Q: The target is a DUF2141 domain-containing protein from Acetobacteraceae.

Target sequence: MIHDRSRLAGLLAFAATSLFCLGAPARGASLTTTIENVPDAKGTIRIALCRKDEFLKRSCDYRTELPATPPKTVATFPDVKPGIYAVQVFQDRNGNGKLDRSFIGMPTEPVGFSRNPVLRFGPPDFAQCAMQVTPAGGAISLRLITR

Starting binder: DEELEEEEREKLIRIVIETLRRLAKELGVSEEKVEEKIEYYKKRLKLNTADDLVNFYKEVVENAFGDKGMLPLYSSPEKFKKFLFKKLEEEESQ

This is the structural model for those sequences.
């Protein structure tokens, strides 16, 4: 009883659908980070979104820097490949691009990490800070530790 | 981790205590609370090895420095241990 492969209508609809699918490819996820407990407006907030092999290094693929805005500074990473990341943050108060340290290697600038890990002795493990970025994106907040 | 010689042990304990006092001043935490915890843990912890002294430092920071204690604990235990022996060596060279 199927006569017609009228078919033609199906093909046209199929072709039209294909044309609309030529739009922009799916982009990465948008991640918004809110950095809390910013003590003052000195310098910049440097934010890095790091994979496990990048964590605690200066080579994280997703990095941003913006003016420090107390008490909160907000930044967005607009195009993040879904995956597992840690966020590492410091307030670069003198603009040298480095986390300044004192005589025992103690940070002298405000510093923070995703999930606000409790440090036992040493910088946090990636697992303590790790979070998933899904294709839906999202938002996180974290809190700087200050002198 | 090996037992420390008694003279070396006594010097390293002093260096840890002096470091804790300096950090208390630099971070603006209660010096009285830091002294209390120094006395408390000095009486209760083993202080025989370098790792024991690193643990003594850790316990005082965790229990006397509040939230700010995360800063002096940022460096690894290994780096802190190296600092202690470097400091000891410097004092013995003077």
């Amino acid at each position: 009883m199927i006569h017609d492969r009228s078919r033609l209508a199906g093909l046209l609809a199929f072709a039209a659908t294909s044309l609309f699918c030529l739009g922009a490819p799916a982009r990465g996820a948008s991640l918004t980070t809110t950095i809390e407990n910013v003590p003052d407006a000195k310098g910049t907030i440097r934010i890095a979104l790091c994979r496990k092999d990048e964590f605690l290094k200066r080579s994280c693929d997703y990095r941003t820097e913006l003016p420090a805005t107390p008490p909160k500074t907000v930044a967005t990473f607009p195009d993040v490949k879904p995956g597992i990341y840690a966020v590492q943050v410091f307030q670069d108060r003198n603009g040298n691009g480095k986390l300044d340290r004192s005589f025992i290697g103690m940070p002298t600038e405000p510093v923070g990490f995703s999930r606000n890990p409790v440090l036992r002795f040493g910088p946090p493990d990636f697992a303590q800070c790790a979070m998933q970025v899904t294709p839906a994106g999202g938002a996180i907040s974290l809190r700087l530790i200050t002198r | 981790d090996e037992e420390l010689e008694e003279e070396e042990r006594e010097k390293l304990i002093r260096i840890v205590i002096e470091t804790l006092r300096r950090l208390a001043k630099e971070l603006g935490v209660s010096e009285e609370k830091v002294e209390e915890k120094i006395e408390y843990y000095k009486k209760r912890l083993k202080l025989n090895t370098a790792d024991d002294l690193v643990n003594f430092y850790k316990e005082v920071v965790e229990n006397a420095f509040g939230d700010k204690g995360m800063l002096p604990l940022y460096s690894s235990p290994e780096k802190f241990k190296k600092f202690l022996f470097k400091k000891l060596e410097e004092e013995e060279s003077q």

A: All structures and binding outcomes here are computed predictions, not measurements.

Q: Binder D67, in helix 4, only grazes target I145. Does the D67->N mutant lose affinity for the target?

A: Yes, predicted affinity falls sharply, and no reliable binding pose emerges. Asparagine keeps the size but removes the negative charge, so that charge may matter. The faint contact alone doesn't explain the loss.

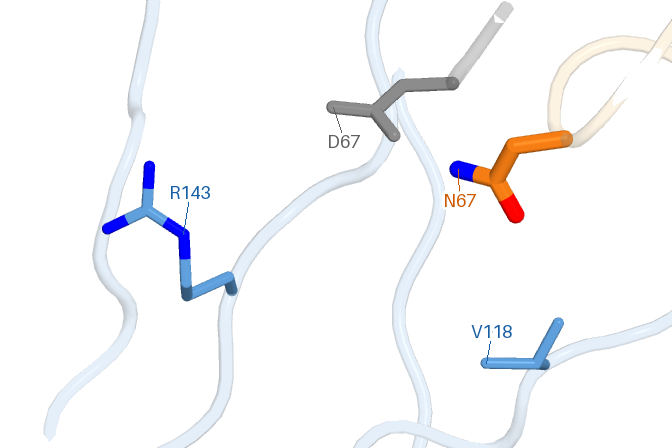
D67->N, with the old side chain in gray, the new one in orange, and target V118 and R143 in blue. In every panel, a dashed line is a polar contact in that particular model; the text follows the consensus of the predictions, so the two can differ.

Q: Binder E26, in helix 1, brushes target F103, M106 and R147. Could E26->D cost the binder some of its grip?

A: Yes, the predicted grip loosens greatly, leaving the binder's placement uncertain. Aspartate is one carbon shorter and may hold its charge too far from target R147.

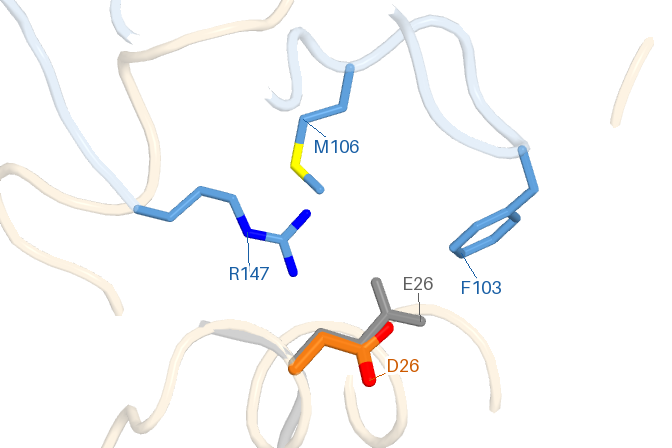
E26->D overlaid on the earlier design's pose, with target F103, M106 and R147.

Q: Binder L23, also in helix 1, rests against target F103, I104 and M106. How's binding affected by L23->A?

A: Very negatively in the prediction, with no dependable pose. Alanine is probably too short to cover this hydrophobic stretch of target loop.

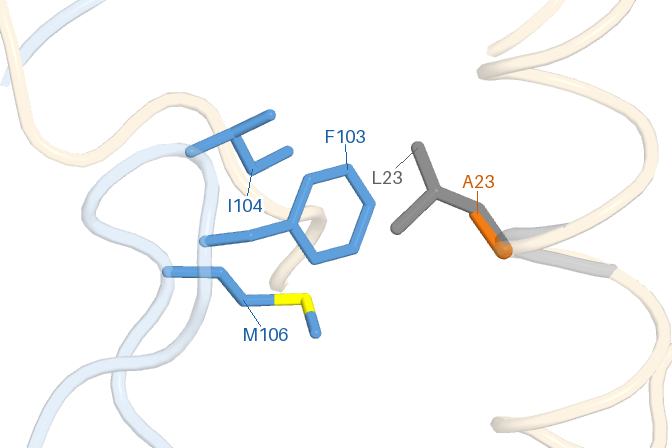
L23->A overlaid on the earlier design's pose, with target F103, I104 and M106.

Q: Binder E62, in helix 3, has no steady target contact, and K68, in helix 4, skims target T146 and R147. Does E62->Y/K68->M lose affinity?

A: Yes, much of the predicted affinity is lost, and the bound arrangement is unclear. Removing these charges may upset electrostatic pairing, but neither change can be blamed individually.

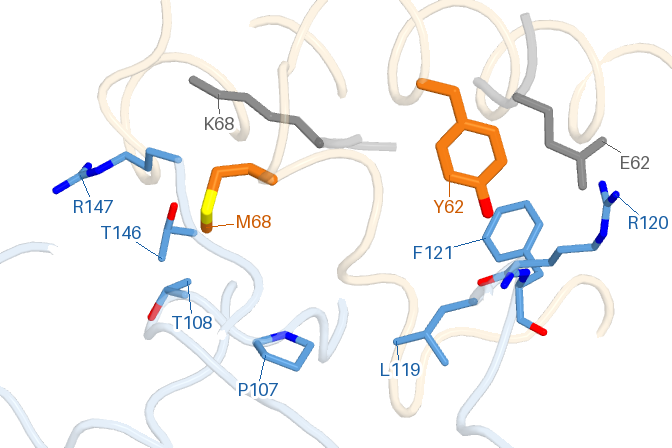
E62->Y/K68->M, with target residues including R120, F121, T146 and R147.

Q: Binder T19, in helix 1, lightly touches target F103 and I104. Could T19->Y weaken the grip?

A: Yes, the modelled grip is far looser, without a settled pose. An aromatic ring might seem suited to these hydrophobic neighbors, but there may be no room for one.

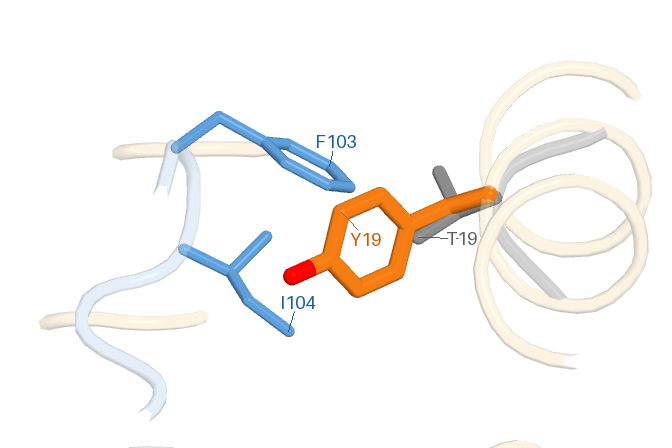
T19->Y overlaid on the earlier design's pose, with target F103 and I104.

Q: Binder L73, in helix 4, lies against target R120 and F121, and its backbone hydrogen-bonds to that of target G122. How's binding affected by L73->F?

A: Predicted binding suffers badly, and no trustworthy pose remains. The wider, rigid ring could crowd the site and disturb the backbone pairing. The starting design is still the running best.

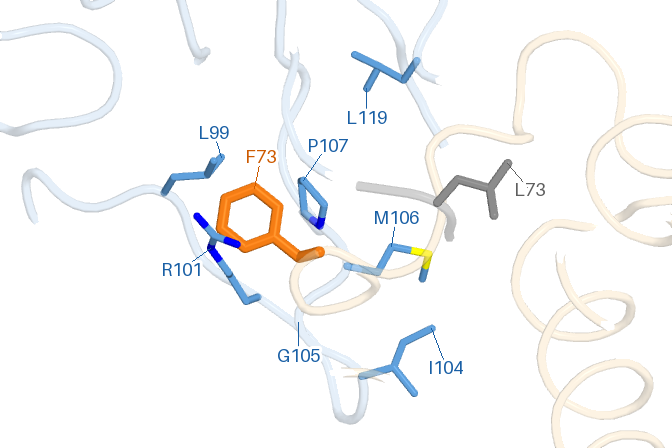
L73->F overlaid on the earlier design's pose, with target residues including I104, M106, P107 and L119.

Q: Binder S75, in a loop, hydrogen-bonds to the backbone of target I104 and G105 and pairs backbone to backbone with target G122. Does S75->V lose affinity?

A: No, it gains predicted affinity and becomes the running best. Valine nestles against target I104, G105 and M106. Nonpolar packing here apparently outweighs losing the hydrogen bonds, along with the contacts of binder Y74 with target R101 and binder F80 with target F121.

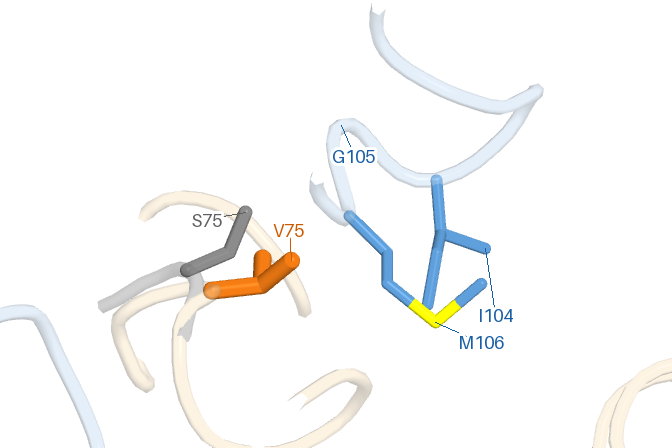
S75->V, with target I104, G105 and M106.

Q: With V75 in place, binder L71 in helix 4 contacts target M106, I145 and R147, while binder P77 in helix 5 meets target F121. Could L71->Y/P77->N cost some grip?

A: Yes, the predicted grip loosens drastically, with no credible pose. Tyrosine may be too bulky, or asparagine may sacrifice proline's rigidity and nonpolar contact. The paired changes leave the cause open.

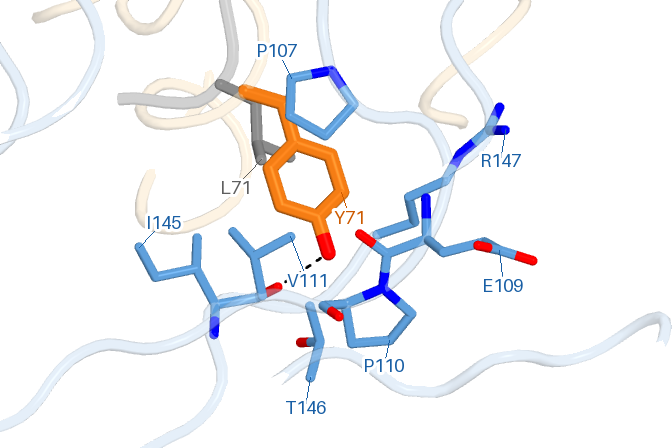
The L71->Y change, with target residues including P107, V111, I145 and R147.

Q: Binder R22, in helix 1, leans on target F103. How's binding affected by R22->Y?

A: It isn't, really, in the prediction, so R22 stays. Tyrosine also meets target F103, while binder T19 and L23 lose contact with it. The ring may simply trade one way of covering that residue for another.

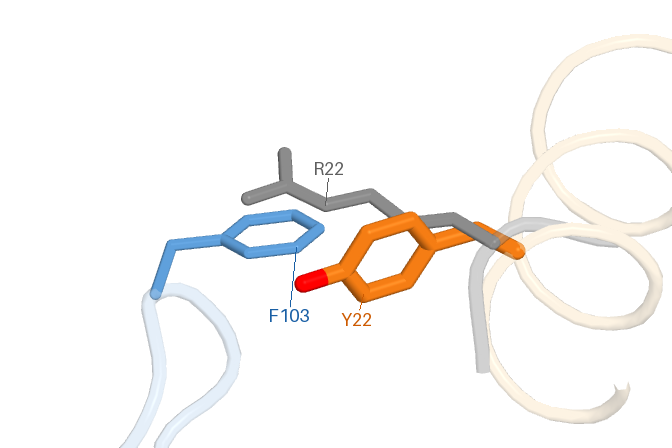
R22->Y, with target F103.

Q: Binder P72, in helix 4, sits against target M106. Does P72->L lose affinity?

A: Yes, predicted affinity drops, so proline stays. Leucine reaches target I104 as well as M106, but binder L23 loses target M106 and binder M70 loses target L119. The larger side chain may nudge its neighbors out of place.

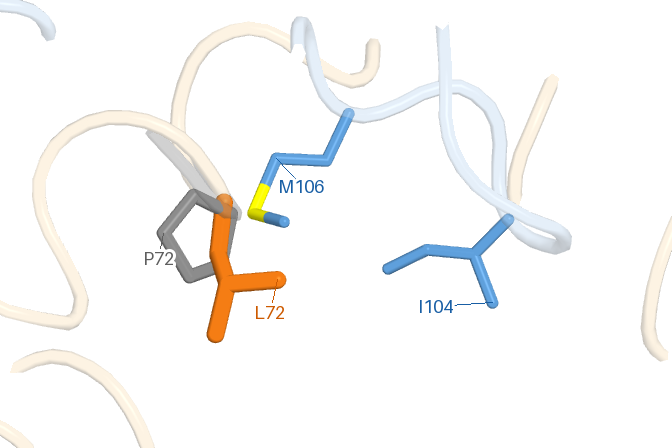
P72->L, with target I104 and M106.

Q: Binder Y74, in helix 4, fits against target P107, F113, L119 and P123. Could Y74->F loosen the grip?

A: No, the predicted grip stays about as before, and Y74 is retained. Phenylalanine keeps the same partners, suggesting that the ring does the work and the hydroxyl adds little.

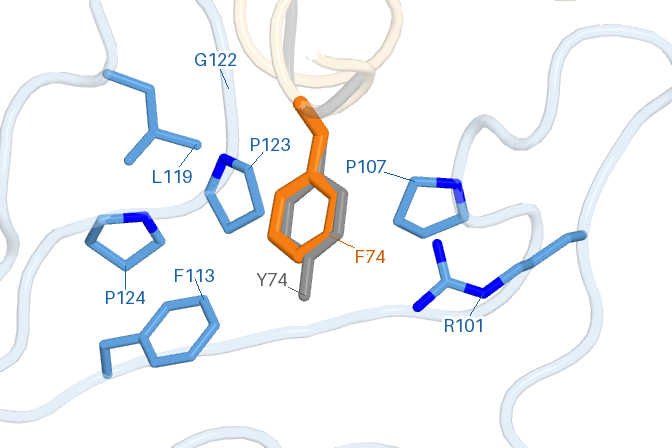
Y74->F, with target residues including P107, F113, L119 and P123.

Q: Binder M70, in helix 4, touches target V118, L119 and I145. How's binding affected by M70->Q?

A: Positively, by prediction, and Q70 joins V75 in the running best. Glutamine lies against target L119 and hydrogen-bonds to its backbone, probably satisfying a polar group that methionine cannot. Binder L71 also gains contact with target P107, and binder V75 forms a backbone hydrogen bond with target G122.

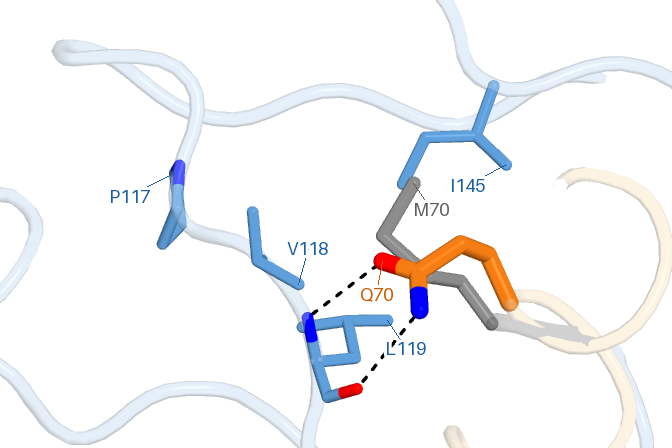
M70->Q, with target P117, V118, L119 and I145.

Q: Binder L45, in a loop, makes no lasting contact with the target. Does L45->Y lose affinity?

A: No, predicted affinity is essentially preserved. Tyrosine makes no steady contact either, which likely explains why. The change isn't carried forward.

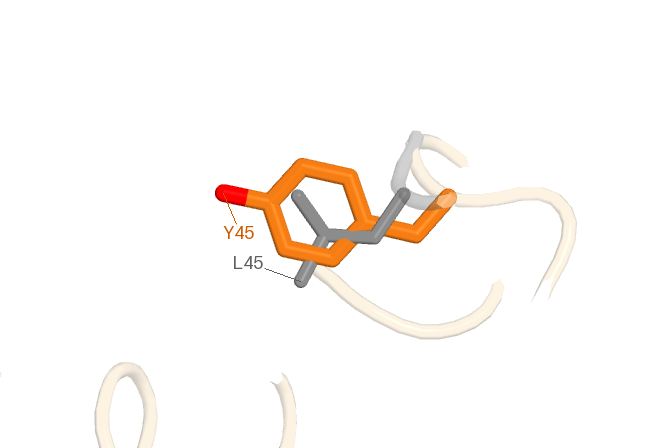
L45->Y, with no target residue near enough to be drawn.

Q: Binder V54 and K58, in helix 3, both press against target F121. Could V54->A/K58->R cost some grip?

A: No, the predicted grip tightens, and both changes enter the running best. Both new residues still meet target F121, and binder L73 gains contact with target L119. Binder R58 sits near the likewise positive target R120, so a better fit around F121 may outweigh some repulsion. Neither change can take the credit alone.

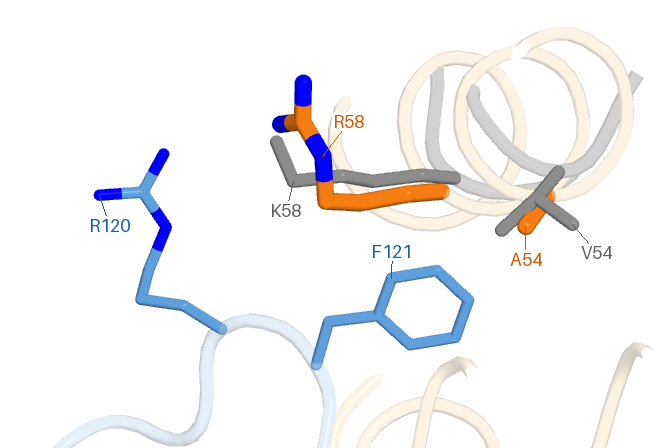
V54->A/K58->R, with target R120 and F121.

Q: Binder T19, in helix 1, now rests on target F103. How's binding affected by T19->A?

A: Hardly at all in the prediction, so T19 stays. Alanine still touches target F103. Together with the earlier tyrosine mutant, this suggests that small size matters more here than threonine's hydroxyl.

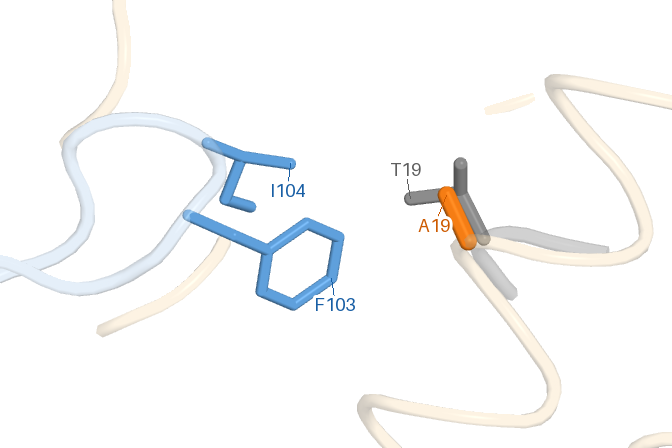
T19->A, with target F103 and I104.

Q: Which design is best overall?

A: The one carrying V54->A/K58->R/M70->Q/S75->V. It is predicted to bind far better than the start, with a confidently modelled interface.

Its sequence: DEELEEEEREKLIRIVIETLRRLAKELGVSEEKVEEKIEYYKKRLKLNTADDLANFYREVVENAFGDKGQLPLYVSPEKFKKFLFKKLEEEESQ

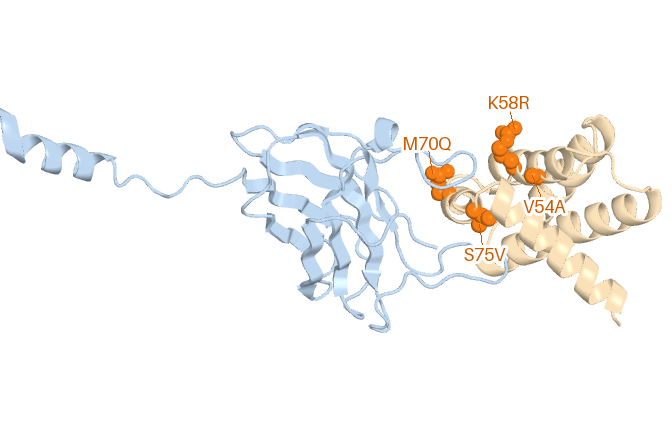
The final complex, with the target in pale blue, the binder in pale orange, and side chains that differ from the start as orange spheres.

Q: What does this target want from a binder?

A: The predictions favor closely fitted nonpolar contact with the target's loops, supported by hydrogen bonds to their backbone. Binder helix 4 and the following loop form the center. Position 70 favors glutamine, which bonds to the backbone of target L119, and position 75 favors valine over serine against target I104 through M106. Between them, binder L71 and P72 cover target M106, binder L73 meets target L119 through G122, and either tyrosine or phenylalanine at 74 supplies a ring for target P107, F113 and P123.

Around that center, target F121 is surrounded by binder A54, Y57, R58, P77 and F80, with A54 and R58 favored as a pair. Target F103 and I104 are covered by binder L23 and F83. Nearby, binder position 19 suits a small residue, while 22 accepts arginine or tyrosine.

The predictions disfavor extra bulk at binder positions 19, 72 and 73, shortening L23 or E26, and replacing D67 with its neutral amide. L71->Y/P77->N and E62->Y/K68->M are disfavored as pairs. In the final model, binder E62 forms a salt bridge with target R120 and binder K68 hydrogen-bonds to the backbone of target R147, which suggests keeping those charged side chains beside the hydrophobic contacts.